How can a binder grip a surface that offers small, oily side chains right beside charged ones? The site on this DUF1330 domain-containing protein from Actinomycetes combines an alanine-rich helix with strands and loops bearing acidic groups. A partner must cover the nonpolar patches without burying charges that would rather stay in water.

Target sequence: MPAYVIVNFDVLDEVAGAAYAVAAQQSILAYGGHHLIAGPVPEPAEGSWDSAGFAVIEFPDMVTIKTWYDSSEYRRARDIREGKARVSMLFVDGISPGGFSHQAQ

The starting binder, an 82-residue miniprotein that meets the site with two helices: HRLSPEELREARRRERRRERAGSRYVKEQQKRIFREEQERKGLSGEAAERRQRRANRRLDRGFDEFDKKIPEYADEIVDEAQ

Modelled complex:
């Protein structure tokens, strides 16, 4: 079942942020990930929200997310953003869109 | 159960289109984020617009280099799912 990386972020150095975006995208695609949401500030309906950036990235499963996060490809991207962005990142297990269904072979 | 040669070619084309569309979307959102961060810092005027144009060019160049590898990445995803 797909799993998701959910990210809140604030870019402190826009040059590093741009470089990170390129390296991160490469690492995500190399591990079969795809952005579902990339970038806009969420519109709060209730409560408060204080991050400028928000992303949701879908991967094939939770094991793949953890492999990607620890990969040399993502480590390179992570090094680019070190000290240059504030990041909160969550990994969330998911279910198929549209709920449970029979899968035909 | 393996895809036929025709089905495999179509799956590769579909995955390449998906990757290109996603890459373009991410790049444009990063341009928007850059502008929003400048605004949060109170930066405006011609200096801010020049910084934005430089950032846009950097993002365009970086994603252009990545986009050259999209066929390889997309094909690998489809082939590994085989």
């Amino acid at each position: 079942m797909p799993a998701y990386v959910i990210v809140n972020f604030d870019v402190l150095d826009e040059v590093a942020g741009a470089a990170y975006a390129v390296a991160a995208q490469q690492s995500i695609l190399a591990y079969g990930g795809h952005h579902l949401i990339a970038g806009p500030v969420p519109e709060p309906a209730e409560g408060s929200w204080d991050s400028a950036g928000f992303a949701v990235i879908e991967f094939p499963d939770m094991v793949t997310i953890k492999t990607w996060y620890d990969s040399s490809e993502y480590r390179r991207a992570r090094d680019i953003r070190e000290g240059k962005a504030r990041v909160s990142m969550l990994f969330v297990d998911g279910i198929s869109p549209g709920g449970f269904s029979h899968q035909a072979q | 159960h393996r895809l036929s040669p025709e089905e495999l070619r179509e799956a590769r084309r579909r995955e390449r289109r998906r990757e290109r569309a996603g890459s373009r979307y991410v790049k444009e959102q990063q341009k928007r984020i850059f502008r929003e961060e400048q605004e949060r810092k109170g930066l405006s005027g011609e200096a801010a617009e020049r910084r934005q144009r430089r950032a846009n060019r950097r993002l365009d160049r970086g994603f252009d280099e990545f986009d050259k590898k999209i066929p390889e990445y997309a094909d690998e995803i489809v082939d590994e799912a085989q």

All structures here are computed, as is every verdict on whether binding strengthens, weakens or holds. Each step modifies the running best; the residues changed are the binder's, and those they touch are the target's.

Glu36, in the binder's first helix, only grazes the target's Val41. What does Glu36Ala do?

Result: Predicted affinity rises, and this becomes the running best. Ala36 rests on Pro40, while the binder's Tyr25 and Gln29 gain hydrogen bonds to the target's Ala38 backbone, though some contacts elsewhere are lost. A small, uncharged group probably lets the helix settle closer.

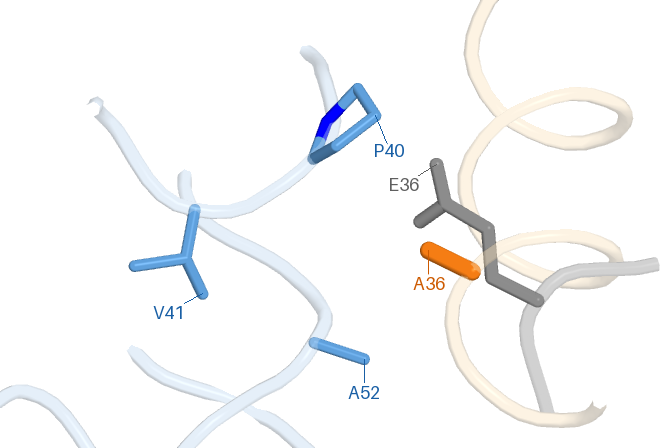
Glu36Ala near the target's Pro40, Val41 and Ala52, with the old side chain gray, the new one orange and target residues blue. In every panel, a dashed line is a polar contact in that particular model; a bond that most other predictions lack is treated as absent in the text.

Arg40 in the first helix forms a salt bridge with the target's Asp50, and Arg58 in the second forms one with Glu14. What if Arg40Glu and Arg58Glu reverse both charges?

Result: Computed binding is about the same, so the running best stands. Both bridges vanish, Glu40 lies near the like-charged Asp10, and Glu58 still touches Val15. Perhaps water competes so well for these charges that pairing them earns little.

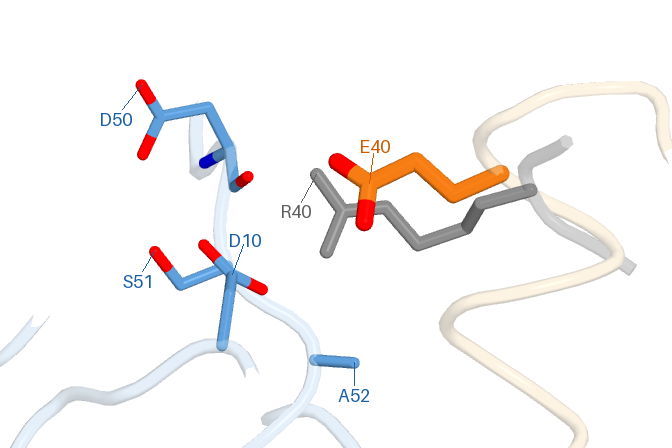
Arg40Glu with the target's Asp10, Asp50, Ser51 and Ala52.

Leu59, in the second helix, lies against the target's Ala18. Can Leu59Gln do the same job?

Result: Predicted affinity falls, and the change is dropped. The model cannot place the variant reliably, but a polar amide is plausibly a poor partner for alanine's methyl group.

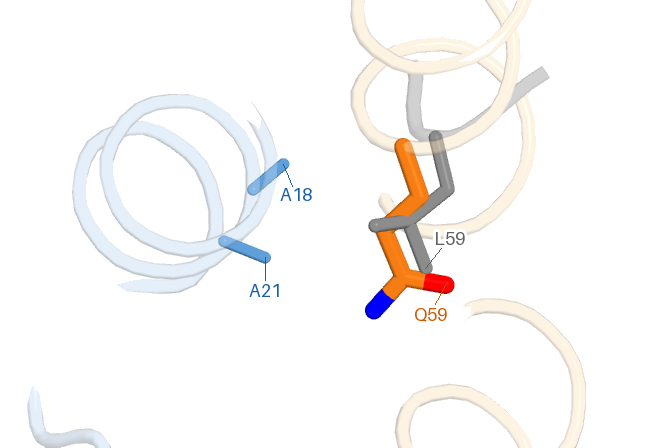
Leu59Gln, overlaid on the earlier pose, with the target's Ala18 and Ala21.

One turn along, Phe63 covers Ala21, Val22 and Gln25 on the target's helix. How does Phe63Ser fare?

Result: It is far less likely to bind, by the model, and is discarded. No dependable pose emerges; serine presumably leaves bare the patch that the ring covered.

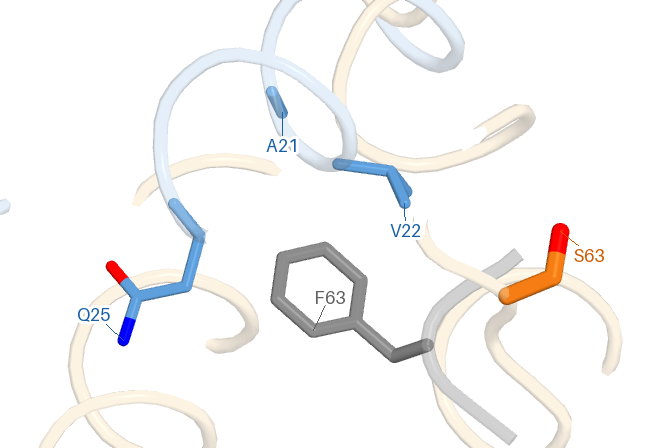
Phe63Ser, overlaid on the earlier pose, with the target's Ala21, Val22 and Gln25.

Further along the second helix, Phe66 touches the target's Gln25, Gln26 and Leu29, while Tyr73 touches the latter two and hydrogen-bonds to Gln26. What follows from Phe66Trp with Tyr73Val?

Result: Predicted affinity holds level, and neither is kept. Trp66 retains Gln26 and Leu29, whereas Val73 has no lasting contact. Either this end is tolerant or the two effects cancel.

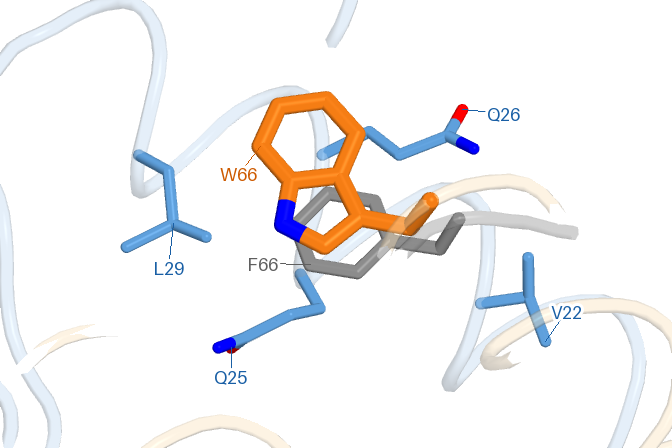
Phe66Trp with the target's Val22, Gln25, Gln26 and Leu29.

Ile33, in the first helix, sits on the target's Phe9, Gly39, Pro40 and Gly53. What happens with Ile33Phe?

Result: The calculation has no clear preference, so isoleucine stays. The ring keeps Phe9 and Gly53 but trades the other two for Val11 and Val41, apparently an even exchange of nonpolar surface.

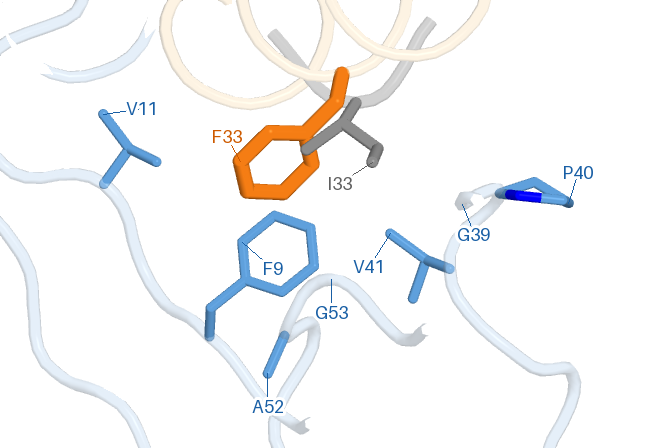
Ile33Phe with the target's Phe9, Val11, Gly39, Pro40, Val41, Ala52 and Gly53.

Nearby, Glu37 touches the target's Val11 and Ala52 and hydrogen-bonds to the Val11 backbone. What about Glu37Trp?

Result: Computed binding goes up, and the change is carried forward. Trp37 spreads over Asp10, Val11 and Leu12. It likely helps both by covering more surface and by removing a negative charge near Asp10.

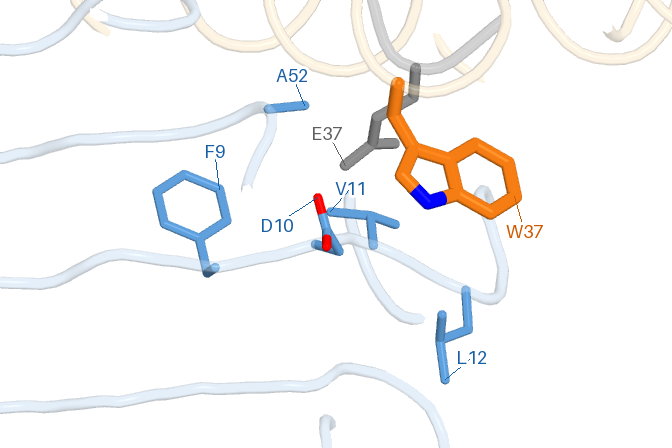
Glu37Trp with the target's Phe9, Asp10, Val11, Leu12 and Ala52.

Ala55, in the second helix, touches the target's Glu14. How does the site respond to Ala55Phe?

Result: Predicted affinity is higher, giving a new running best. Phe55 keeps Glu14 and reaches Ala18, probably filling space that the target's short side chains leave open.

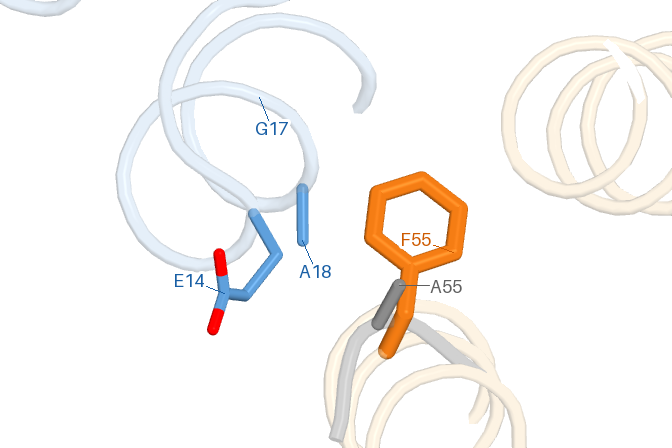
Ala55Phe with the target's Glu14, Gly17 and Ala18.

In the first helix, Phe34 leans on the target's Glu14, and Arg40 now pairs with both Asp10 and Asp50. What comes of Phe34Leu with Arg40Tyr?

Result: The pair is strongly disfavored by the calculation and is rejected, with no trustworthy pose to inspect. Losing Arg40's charge was tolerated earlier, so the lost ring at 34 or the bulky tyrosine may matter more, but this step cannot separate them.

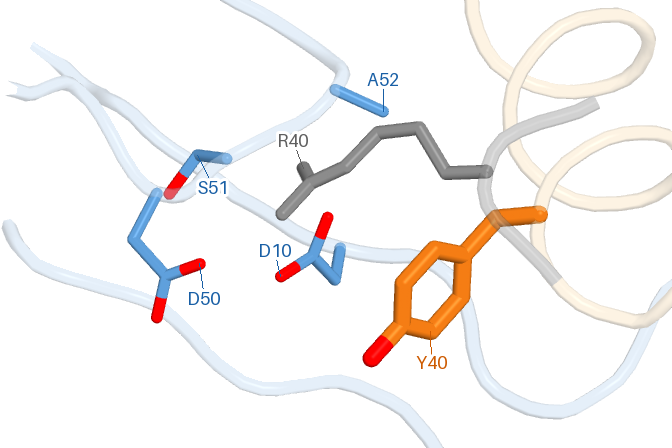
Arg40Tyr, overlaid on the earlier pose, with the target's Asp10, Asp50, Ser51 and Ala52.

Val26, in the first helix, rests against the target's His35. Val26Thr swaps a methyl for a hydroxyl; does that matter?

Result: Predicted affinity falls sharply, and valine stays. The variant's placement is uncertain, but since the shapes are so alike, the cost of burying a hydroxyl is a reasonable suspect.

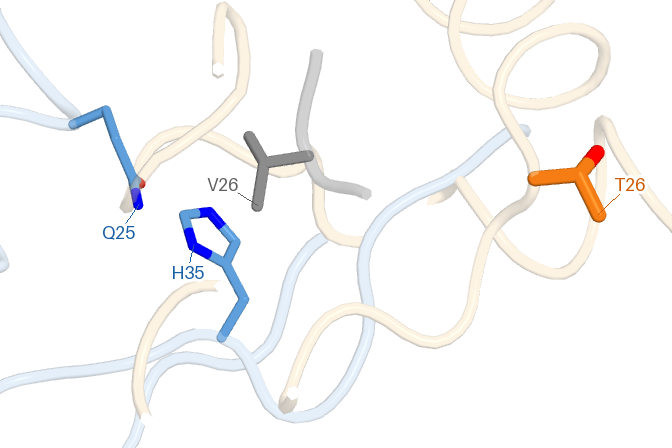
Val26Thr, overlaid on the earlier pose, with the target's Gln25 and His35.

On the same helix, Gln29 touches the target's Ala38 and Gly39 and hydrogen-bonds to the Ala38 backbone, while Arg32 lies on Pro40. What do Gln29Phe and Arg32Val bring?

Result: Computed binding goes far down, no convincing pose is found, and both are dropped. Phenylalanine cannot make that hydrogen bond and valine may not reach Pro40; either could be responsible.

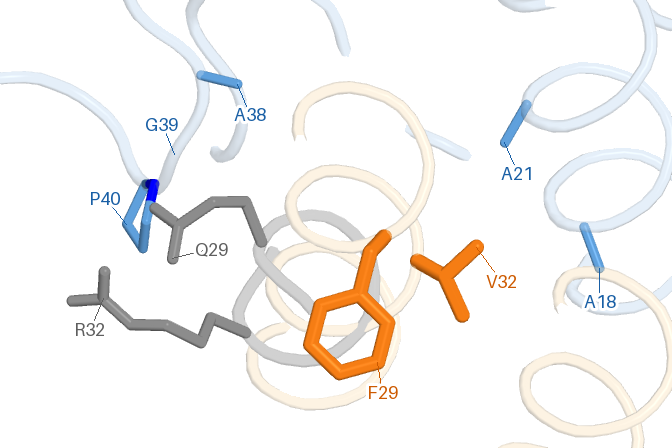
Gln29Phe and Arg32Val, overlaid on the earlier pose, with the target's Ala18, Ala21, Ala38, Gly39 and Pro40.

Ser23, also in the first helix, hydrogen-bonds to the target's Gln25. Can Ser23Asp take its place?

Result: Predicted affinity is much lower, so serine remains. Asp23 keeps the hydrogen bond, but the binder loses contacts with the target's Leu29, Ala38 and Pro40. A partly buried charge may unsettle the helix, though the contacts alone do not explain so large a drop.

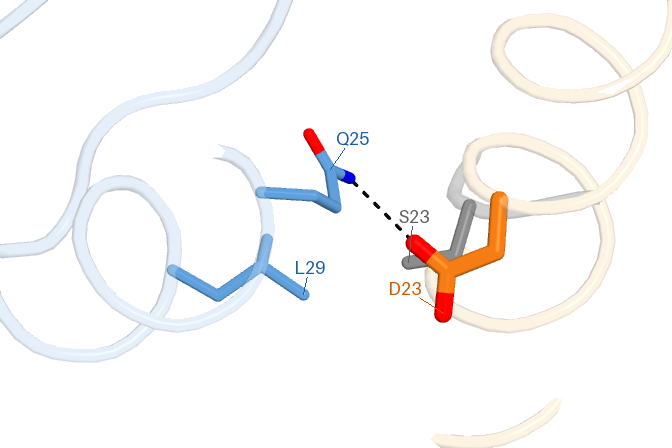
Ser23Asp with the target's Gln25 and Leu29.

Arg54, in the second helix, forms a salt bridge with the target's Glu14. What is the effect of Arg54Gln?

Result: Computed binding barely moves, and the running best is unchanged. Gln54 makes no persistent contact, which suggests that this bridge contributes little.

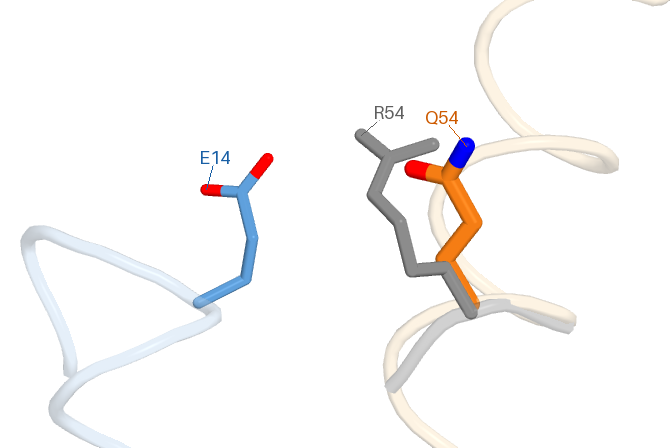
Arg54Gln with the target's Glu14.

Tyr25, in the first helix, just brushes the target's Ala38. What happens when Tyr25Phe removes its hydroxyl?

Result: Predicted affinity is essentially unchanged, and tyrosine is retained. Phe25 brushes Ala38 just as lightly, so the hydroxyl seems dispensable.

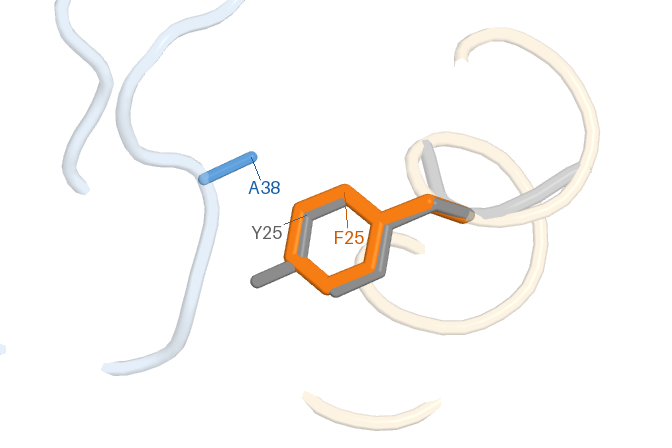
Tyr25Phe with the target's Ala38.

Phe63 still spans the target's Ala21, Val22 and Gln25. How does Phe63Leu, which keeps the position nonpolar, compare?

Result: The variant is much less likely to bind, by the model, lacks a reliable pose and is set aside. Together with the serine result, this suggests that the patch needs a broad, flat ring, and that oiliness alone is insufficient.

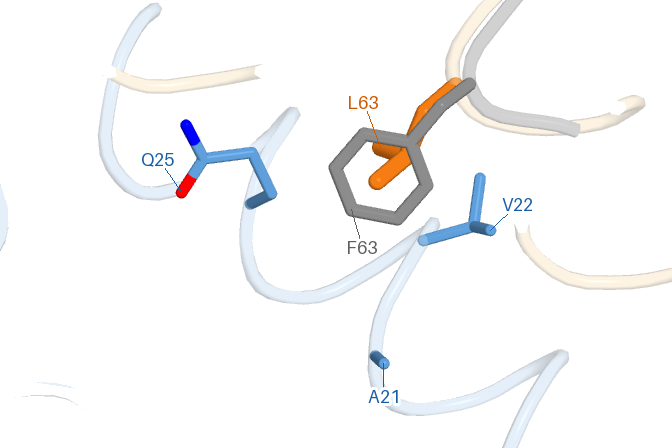
Phe63Leu, overlaid on the earlier pose, with the target's Ala21, Val22 and Gln25.

Glu19 in the first helix and Phe66 in the second both touch the target's Leu29, and Phe66 also meets Gln26. Where do Glu19Tyr and Phe66Leu lead?

Result: The pair is favored by the calculation and joins the running best. Tyr19 contacts Leu29 and His34, and Leu66 fits along Gln25, Gln26 and Leu29. Less charge around Leu29 may help, as may a better fit at 66, but the credit cannot be divided.

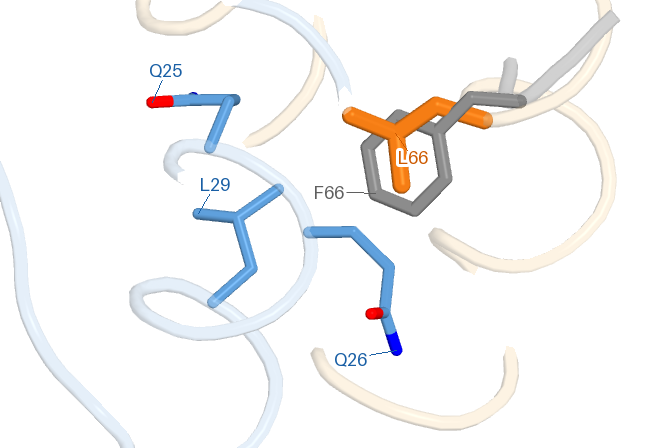
Phe66Leu with the target's Gln25, Gln26 and Leu29.

Gln30, in the first helix, touches the target's Ala21, while Tyr73 hydrogen-bonds to Gln26 and touches Leu29 and Ala30. What of Gln30Trp with Tyr73Ile?

Result: Predicted affinity rises, and both are carried forward. Trp30 reaches Phe9 and Tyr20 as well as Ala21, while Ile73 keeps only Leu29. The new aromatic packing is an appealing explanation, although neither change is tested alone.

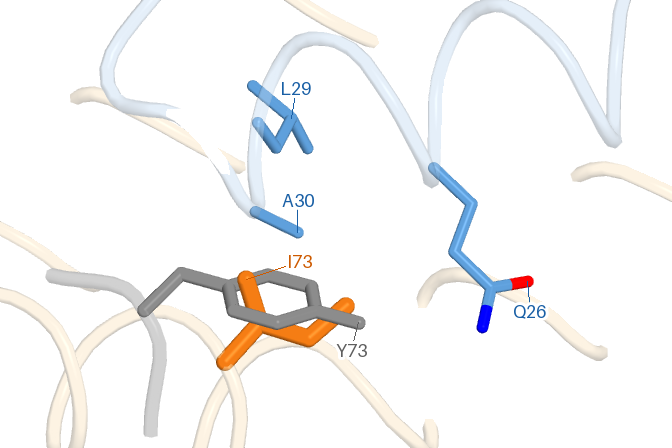
Tyr73Ile with the target's Gln26, Leu29 and Ala30.

Phe34 now lies against the target's Val11 and Glu14. What does Phe34Trp do there?

Result: Computed binding stays about level, so phenylalanine remains. Trp34 adds contact with Asp13, while the binder's Arg51 loses its salt bridge to Glu14. The position seems to accept either ring.

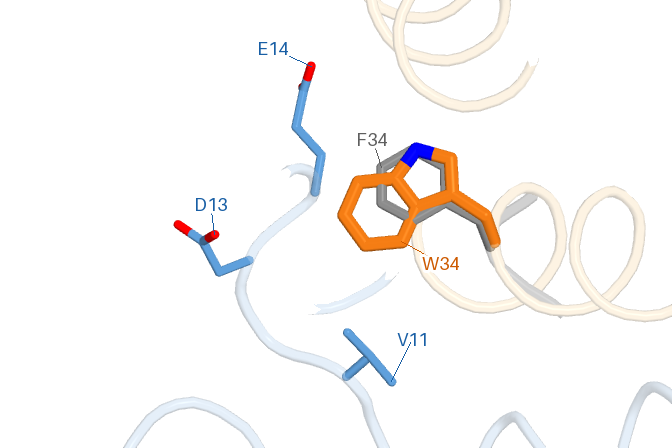
Phe34Trp with the target's Val11, Asp13 and Glu14.

In the second helix, Arg51 pairs with the target's Glu14, and Leu59 still covers Ala18. How do Arg51Phe and Leu59His fare together?

Result: Predicted affinity falls steeply, the pose is left in doubt, and neither is kept. Histidine would put polar atoms where glutamine was already disfavored, but replacing Arg51 may also contribute.

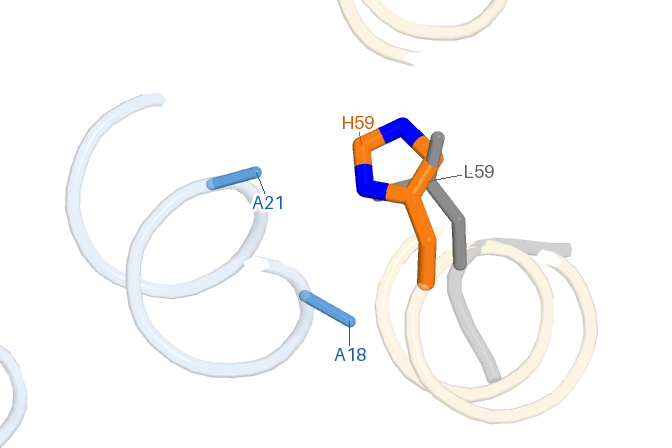
Leu59His, overlaid on the earlier pose, with the target's Ala18 and Ala21.

The overall best design carries Glu19Tyr, Gln30Trp, Glu36Ala, Glu37Trp, Ala55Phe, Phe66Leu and Tyr73Ile. Its predicted affinity is far higher than the starting design's, and its interface is modelled with confidence.

Its sequence: HRLSPEELREARRRERRRYRAGSRYVKEQWKRIFRAWQERKGLSGEAAERRQRRFNRRLDRGFDELDKKIPEIADEIVDEAQ

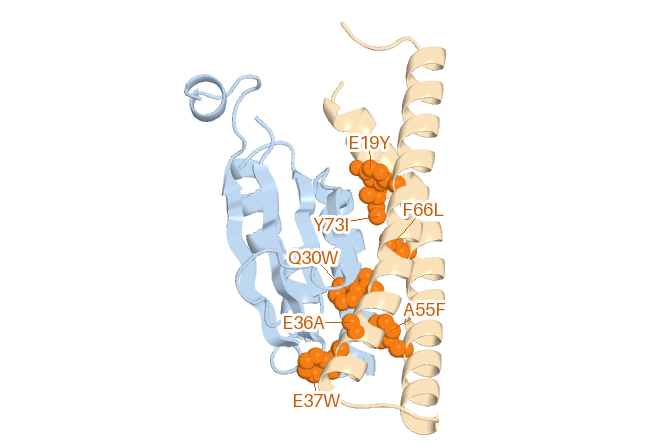
The final complex, with the target pale blue, the binder pale orange and the side chains that differ from the start as orange spheres.

So what does this target want? The predictions favor broad nonpolar cover for its helix: the binder's Phe55 and Leu59 over the target's Ala18, and the Phe63 ring over Ala21 and Val22. On the binder's first helix, they favor nonpolar Val26 against the target's His35, small Ala36 against Pro40, and Trp37 along Asp10 to Leu12. Tyr19 with Leu66, and Trp30 with Ile73, are favored as pairs, while positions 33 and 34 accept more than one large nonpolar side chain.

The salt bridges from the binder's positions 40, 54 and 58 appear negotiable. The calculation warns against polar groups at 26 and 59, a negative charge in place of Ser23, and shrinking Phe63. It also disfavors the paired replacements tried at 29 and 32 and at 34 and 40.